# Side-chain changes in a minibinder against an Mth938-like domain-containing protein

Target, an Mth938-like domain-containing protein from Gammaproteobacteria: MDLTLHKPDDTYFVRSFGPEGITVTNTVYPYSLVLSGEKLVSDWPVRSVDALDESHLEPILALEPEIVVLGTGAEHVFPEPKLLMRFYERGIGLETMTTPAACRTFNVLLSEKRNVVAALIQD

Starting design, a 75-residue minibinder: DPLRPLRPKQRLAFLNSLVYRPYGREKYPILKRYVDAVEAGTASMTDDEFVDEVRAVLEAGDPELAAQWDALVAQ

Modelled complex:
């Protein structure tokens, strides 16, 4: 029986990012992710903000975040107002930025012990 | 109400999502001027008359946007 992997060294965080993808802890992911300090969703099928719809929000909302950091890719793209409203109506703080900035912001908020989820779009 | 200070920020974000999406400045030139005024400090998202003025512009362009604005403001 595996007792636990929640030691500080097993916490999900973004180690690096580059042309090969986003390195979460020790694994490179070349595609879009949703993660918290304790959970990683590596099969998030969003490749651009324009393709983001309400069904794609479920993996994010299921983690019950206090704040969400949305990485919109290489460029900052504002999602449609309807999508912003899905977070605001639940009392969730949403910040949008480029994916590299979102990776850095996630690590900072995680280190501050905030209940943060990163949704990181890669193309 | 601990969410009260966040409401003006969310209102501005709603306008940003209209103005700064592709072709948004062409489609919403009046809203761009409102965003600029808020950023310059000459208008405020806590001023009910300004918020009502924004609503009127949204409704004239797209009543669905005005309905979304109302839901946001009611929070």
């Amino acid at each position: 029986m595996d007792l636990t992997l929640h030691k500080p060294d097993d916490t999900y965080f973004v180690r690096s990012f580059g042309p090969e993808g986003i390195t979460v802890t020790n694994t490179v992911y070349p595609y879009s992710l949703v993660l918290s300090g304790e959970k990683l969703v590596s099969d998030w099928p969003v490749r651009s903000v324009d393709a983001l719809d309400e069904s794609h929000l479920e993996p994010i909302l299921a983690l019950e975040p206090e704040i969400v950091v949305l990485g919109t890719g290489a460029e900052h793209v504002f999602p449609e107002p309807k999508l912003l409203m899905r977070f605001y109506e639940r009392g969730i703080g949403l910040e949008t930025m480029t994916t590299p900035a979102a990776c850095r912001t996630f690590n900072v908020l995680l280190s501050e012990k905030r209940n943060v989820v990163a949704a990181l779009i890669q193309d | 109400d601990p969410l009260r200070p966040l409401r003006p920020k969310q209102r501005l974000a709603f306008l940003n999502s209209l103005v700064y999406r592709p072709y948004g400045r062409e489609k919403y030139p009046i809203l761009k001027r409102y965003v600029d005024a808020v950023e310059a400090g000459t208008a405020s998202m806590t001023d009910d008359e300004f918020v009502d003025e924004v609503r009127a512009v949204l409704e004239a362009g797209d009543p669905e946007l005005a309905a979304q604005w109302d839901a946001l403001v009611a929070q």

The target site centres on a helix bearing Pro81, Lys82, Leu84, Met85, Tyr88 and Glu89, and on the preceding loop of Phe78, Pro79 and Glu80. Binder helix 1 lies against this largely hydrophobic surface, joined by Leu72 from helix 4. Binder Lys9 and Arg21 form salt bridges with target Glu95 and Asp50, respectively.

All structures and all effects on binding are computed, not measured. Each mutant is made from, and compared with, the best design so far, called the working design.

## 1. Ala13Arg, Asn16Phe, Gln75Met

Binder Asn16 rests on target Phe78, while Ala13 grazes target Leu84 and Tyr88, and the terminal Gln75 grazes target Tyr88 and Glu89. The mutant is predicted to be a weaker binder than the starting design and is set aside. It cannot be placed reliably on the target, so its contacts are unknown. Arginine may be too large for the space at position 13.

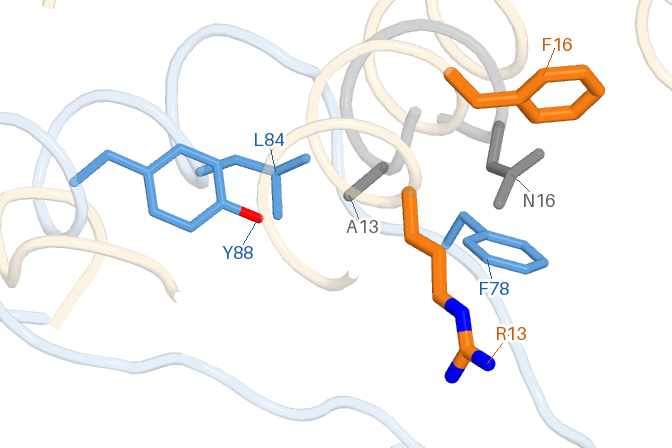
Ala13Arg and Asn16Phe on the earlier pose, with old side chains gray, new ones orange, and target Phe78, Leu84 and Tyr88 blue. In every panel, a dashed line is a polar contact in that particular model; some don't hold up in repeat predictions, and the text doesn't count them.

## 2. Lys9His, Asn16Leu, Ser17Tyr

In binder helix 1, Lys9 pairs with target Glu95, Asn16 contacts target Phe78, and Ser17 contacts target Pro81. Predicted binding is looser, and the working design stands. No dependable pose emerges. Histidine, being shorter and mostly neutral, probably forfeits the salt bridge, and tyrosine may crowd target Pro81.

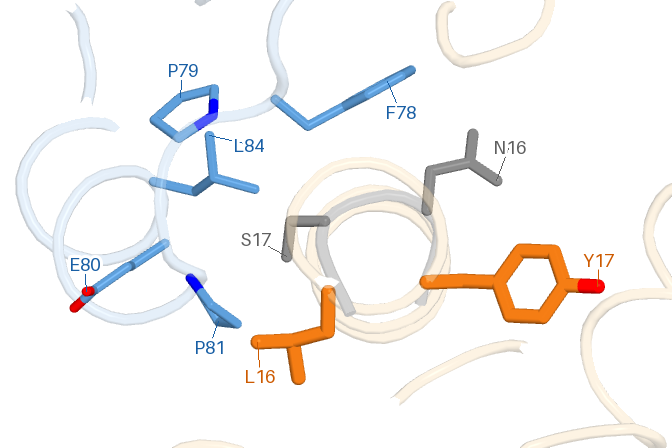
Ser17Tyr and Asn16Leu on the earlier pose, near target Phe78, Pro81 and Leu84.

## 3. Gln10Arg, Asn16Lys, Gln68Leu

Binder Gln10 lies against target Tyr88 and Asn16 against target Phe78, while Gln68 in helix 4 only brushes target Pro81, Lys82 and Met85. The mutant ranks far above the working design in predicted binding, and all three changes are carried forward.

Arg10 and Lys16 keep the same aromatic partners. Leu68 now packs against target Lys82 and Met85, and binder Ser17 gains contact with target Leu84. Leucine plausibly buries more hydrophobic surface, and long cationic side chains suit aromatic rings, but the gain cannot be assigned to any one change.

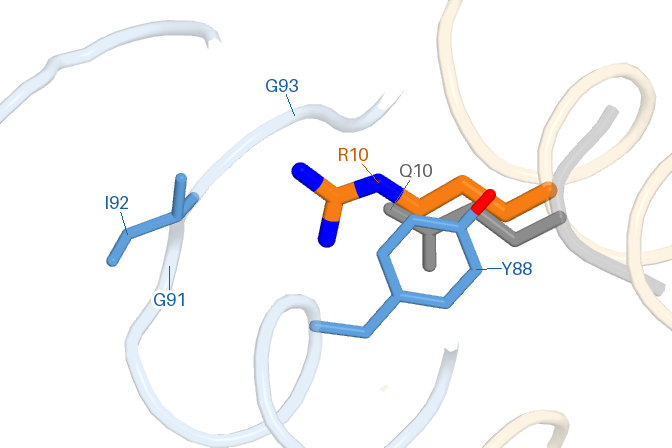
Gln10Arg with target Tyr88, Gly91, Ile92 and Gly93.

## 4. Ala13Trp, Leu68Phe, Leu72Lys

Binder Ala13 sits just within reach of target Leu84 and Tyr88. Leu68 and Leu72 both cover target Met85, and also contact target Lys82 and Tyr88, respectively. Modelled binding suffers greatly, and the changes are dropped. The complex is too uncertain to interpret, but the larger rings may overfill the interface, and lysine would bring charge onto a hydrophobic patch.

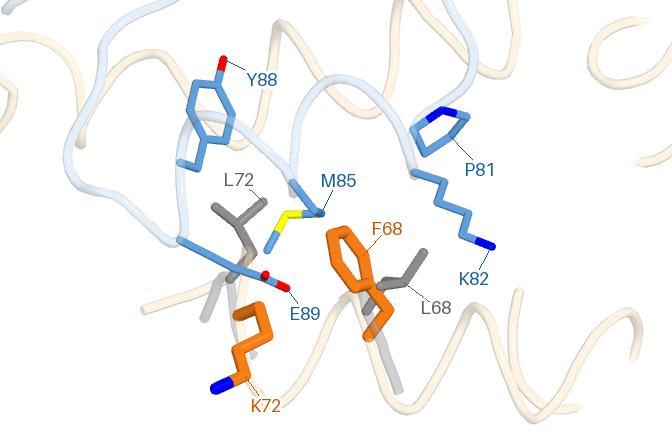
Leu68Phe and Leu72Lys on the earlier pose, near target Lys82, Met85 and Tyr88.

## 5. Ser17Val, Leu68Ser

In the working design, Ser17 hydrogen-bonds to the backbone of target Pro79 and fits against target Pro81 and Leu84. Binder Leu68 covers target Lys82 and Met85. Binding is predicted to deteriorate sharply, so neither change is kept. No clear binding mode is found. Valine lacks the hydroxyl for the hydrogen bond and serine lacks leucine's nonpolar bulk, and either loss could be responsible.

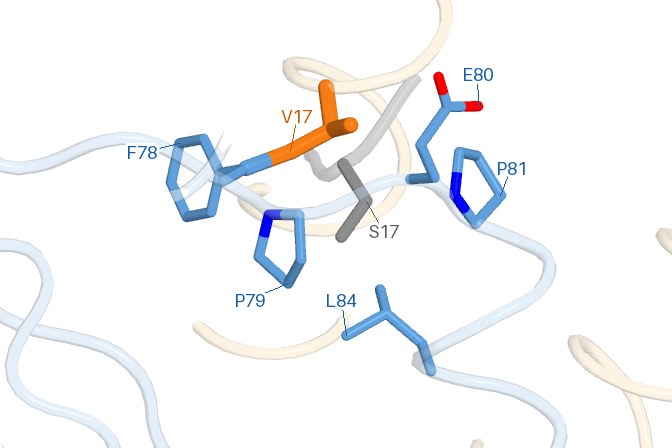
Ser17Val with target Pro79, Pro81 and Leu84.

## 6. Arg10Gln, Ser17Pro, Glu64Asp

Binder Arg10 contacts target Tyr88, Ser17 engages target Pro79, Pro81 and Leu84, and Glu64 in helix 4 skims target Lys82. The mutant is modelled as a severely compromised binder and is discarded. Its placement is unresolved. Proline removes the hydroxyl and probably distorts helix 1, while the return to Gln10 may undo part of the earlier gain.

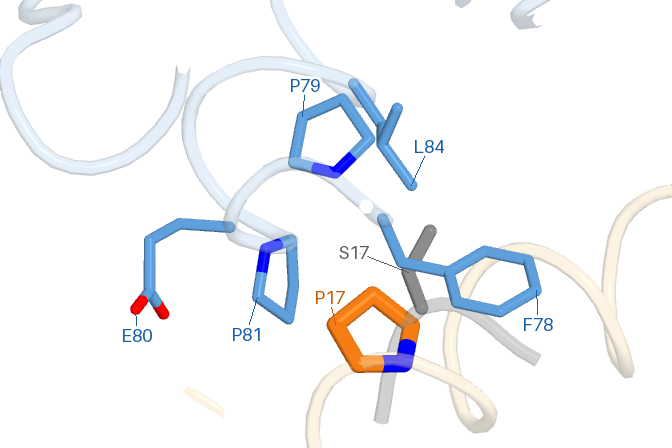
Ser17Pro with target Pro79, Pro81 and Leu84.

## 7. Ser17Ala, Tyr20Arg, Arg21Val

Binder Ser17 bonds to the backbone of target Pro79, and Tyr20 leans on target Phe78. Arg21, in the loop after helix 1, forms salt bridges with target Asp50 and Glu80, and both packs against target Phe78 and hydrogen-bonds to its backbone. The mutant is a much weaker predicted binder and is not retained. It has no trustworthy pose. Valine can make none of Arg21's polar interactions, which is a likely cause, though the other changes may contribute.

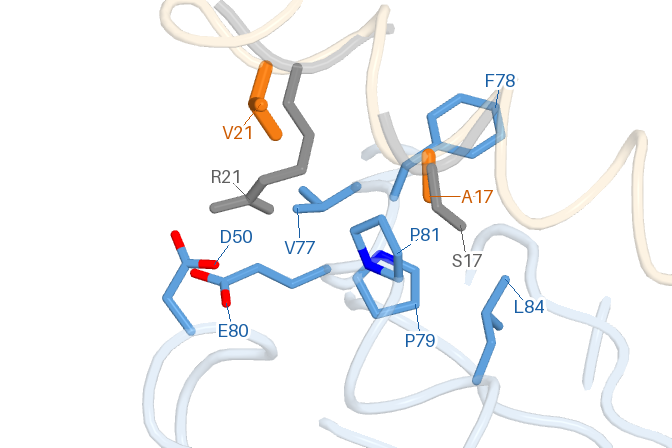
Arg21Val and Ser17Ala on the earlier pose, near target Asp50, Phe78, Pro79 and Glu80.

## 8. Ala13Ile, Arg21Val, Gln75Arg

Binder Ala13 lightly touches target Leu84 and Tyr88, Arg21 links target Asp50, Phe78 and Glu80, and Gln75 hydrogen-bonds to the backbone of target Tyr88. Binding is expected to be far looser, leaving the working design in place. New contacts cannot be assigned. A second large loss involving Arg21Val suggests that this arginine is an anchor, although neither mutant isolates it.

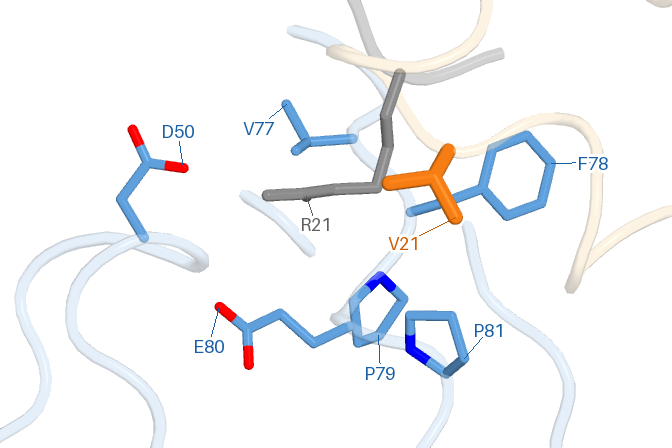
Arg21Val with target Asp50, Phe78 and Glu80.

## 9. Pro8Ala, Arg25Lys, Ala71Arg

Binder Pro8 in helix 1 and Arg25 in a loop make no lasting target contact, and Ala71 in helix 4 only grazes target Met85. The mutant is predicted to rank above the working design as a binder, and all three changes are adopted.

Arg71 forms a salt bridge with target Glu89, while binder Gln75 loses its hydrogen bond to target Tyr88. The new charge pair is the most evident explanation, since arginine reaches an acid that alanine cannot. The other changes could help indirectly, for example by steadying helix 1.

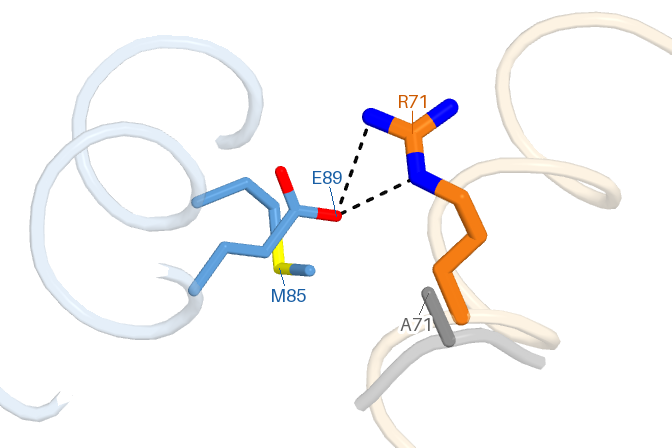
Ala71Arg with target Met85 and Glu89.

## 10. Ala13Ile, Phe14Met, Leu65Trp

Binder Phe14 covers target Pro81 and Met85, Leu65 meets target Pro81 from helix 4, and Ala13 skims target Leu84 and Tyr88. Predicted binding suffers heavily, and the mutant is set aside.

The binder adopts a different pose, with Ile13 on target His76 and Phe78, Met14 on target Phe78, and Trp65 on target Pro81. The reshaped surface probably no longer fits the original arrangement, and the new contacts appear not to compensate.

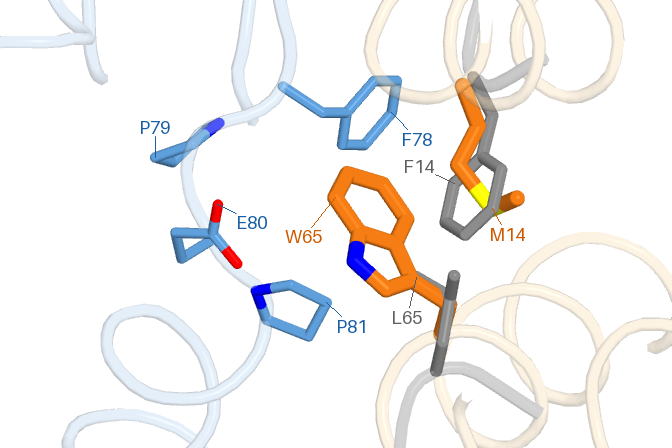
Leu65Trp and Phe14Met near target Phe78 and Pro81, with the old binder laid onto the new pose.

## 11. Arg10Gln, Leu18Pro, Arg71Glu

Binder Arg10 rests on target Tyr88, Leu18 brushes target Pro81, and Arg71 pairs with target Glu89. Computed binding deteriorates greatly, and the working design is unchanged. No reliable complex is obtained. Glu71 would be expected to repel target Glu89, and proline at position 18 may disrupt helix 1.

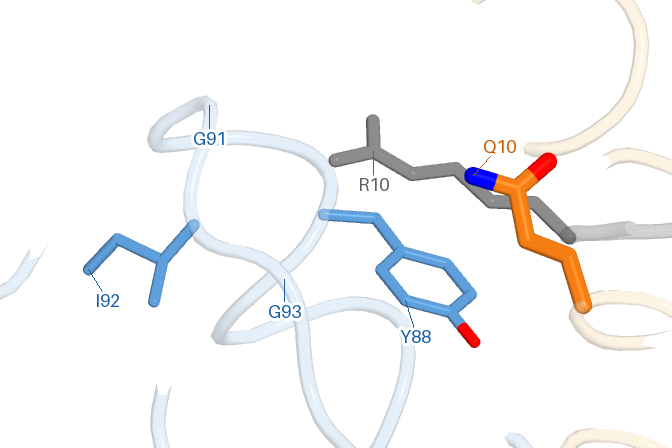
Arg10Gln on the earlier pose, near target Tyr88 and Ile92.

## 12. Leu65His, Arg71Leu, Gln75Glu

Binder Leu65 contacts target Pro81, Arg71 bridges to target Glu89, and Gln75 lies at the fringe of target Met85, Tyr88 and Glu89. The mutant behaves in the prediction as a badly compromised binder and is dropped.

The pose shifts: His65 hydrogen-bonds to target Glu95, Leu71 lies on target Pro81 and Met85, and Glu75 has no steady partner. Losing both a hydrophobic contact and a salt bridge may free helix 4 to settle elsewhere.

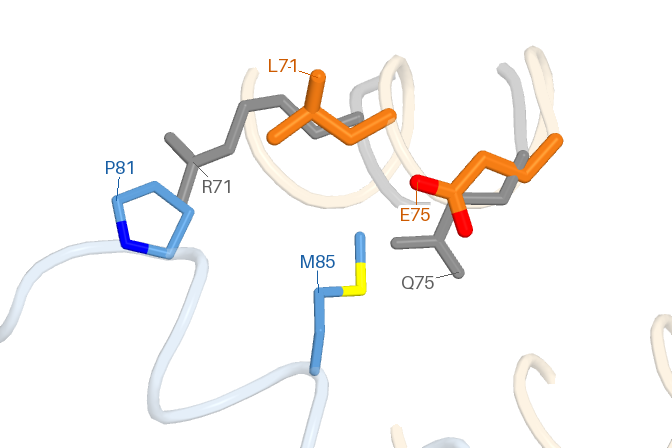
Arg71Leu and Gln75Glu with target Pro81 and Met85, the old binder laid onto the new pose.

## 13. Arg10Trp, Leu68Val, Gln75Trp

Binder Arg10 lies along target Tyr88, Leu68 covers target Lys82 and Met85, and Gln75 grazes target Met85, Tyr88 and Glu89. The mutant is predicted to be a far weaker binder and is not kept. Its position on the target is uncertain. Valine may be too short to replace Leu68, and tryptophan at position 10 trades a flexible cation for a rigid ring system.

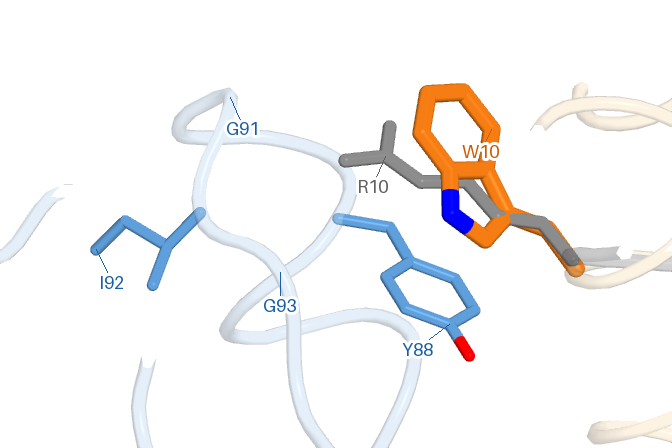
Arg10Trp on the earlier pose, near target Tyr88, Gly91, Ile92 and Gly93.

## 14. Lys16Phe, Leu68Trp, Gln75Arg

Binder Lys16 contacts target Phe78, Leu68 meets target Lys82 and Met85, and Gln75 makes only glancing contact with the target helix. Modelled binding is much looser, so the working design stands. No convincing pose results. Tryptophan may be too bulky at position 68. Both larger and smaller residues there accompany losses, suggesting a fit to leucine's size, though always alongside other changes.

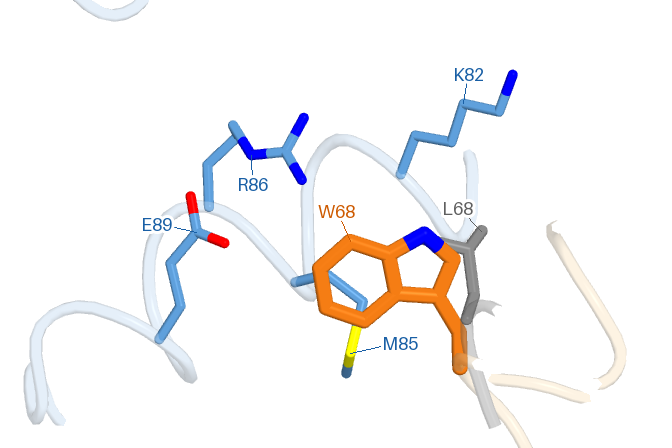
Leu68Trp with target Lys82, Met85, Arg86 and Glu89.

## 15. Arg10Glu, Arg21Tyr, Leu72Glu

Binder Arg10 touches target Tyr88, Arg21 holds target Asp50, Phe78 and Glu80, and Leu72 rests on target Met85. The mutant ranks far below the working design in predicted binding and is discarded. Its contacts cannot be established. Removing two cations and adding two acids probably works against a site bordered by carboxylates, and glutamate is a poor partner for methionine.

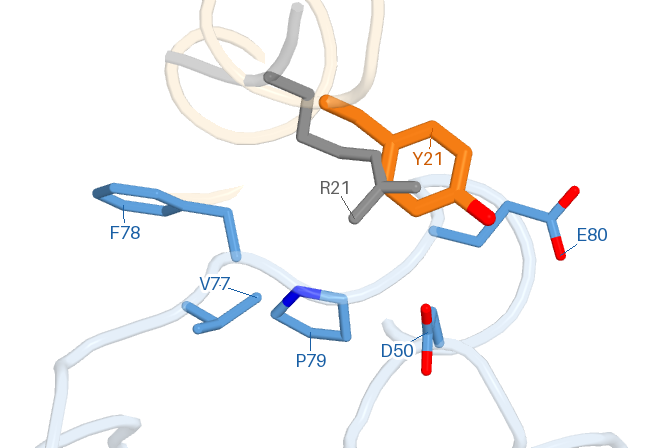
Arg21Tyr with target Asp50, Phe78 and Glu80.

## 16. Pro5Ala, Leu18Val

Both positions lie in binder helix 1, where Pro5 has no persistent target contact and Leu18 just reaches target Pro81. Predicted binding improves, and both changes are carried forward.

Ala5 likewise lacks a partner, and Val18 still only grazes target Pro81. Elsewhere, binder Arg21 gains contact with target Pro79, and Ser17 loses contact with target Leu84. These small shifts do not clearly explain the gain, which may reflect a subtle adjustment of helix 1.

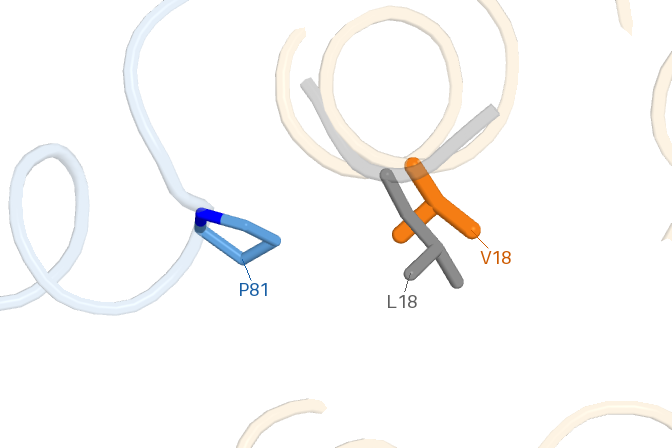
Leu18Val with target Pro81.

## The final design and what the target favors

Mutant 16 is the best design overall and is predicted to bind far better than the start. It carries Pro5Ala, Pro8Ala, Gln10Arg, Asn16Lys, Leu18Val, Arg25Lys, Gln68Leu and Ala71Arg, and its interface is modelled with confidence.

Final sequence: DPLRALRAKRRLAFLKSVVYRPYGKEKYPILKRYVDAVEAGTASMTDDEFVDEVRAVLEAGDPELAALWDRLVAQ

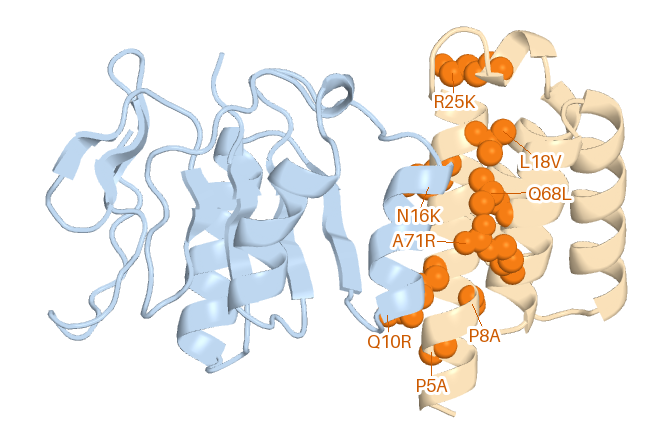
The final complex, with the target pale blue, the binder pale orange, and side chains that differ from the start as orange spheres.

The predictions favor a closely fitted hydrophobic centre. Binder Phe14, Leu65, Leu68 and Leu72 together cover target Pro81, Lys82, Met85 and Tyr88, with the small Ser17 also against target Pro81. The target's aromatic rings suit long cationic or aromatic partners, with binder Arg10 on target Tyr88 and binder Lys16 and Tyr20 on target Phe78.

Around this centre, the predictions favor positive charges that reach the target's acids. Binder Lys9 pairs with target Glu95, Arg71 with target Glu89, and Arg21 with target Asp50 and Glu80 as well as the backbone of target Phe78.

In the binder, they disfavor enlarging Ala13, replacing Ser17 or Arg21, and exchanging the interface leucines of helix 4. They also disfavor proline at position 17 or 18 and acids at position 10, 71 or 72. Because every mutant combines several changes, each of these preferences remains an inference.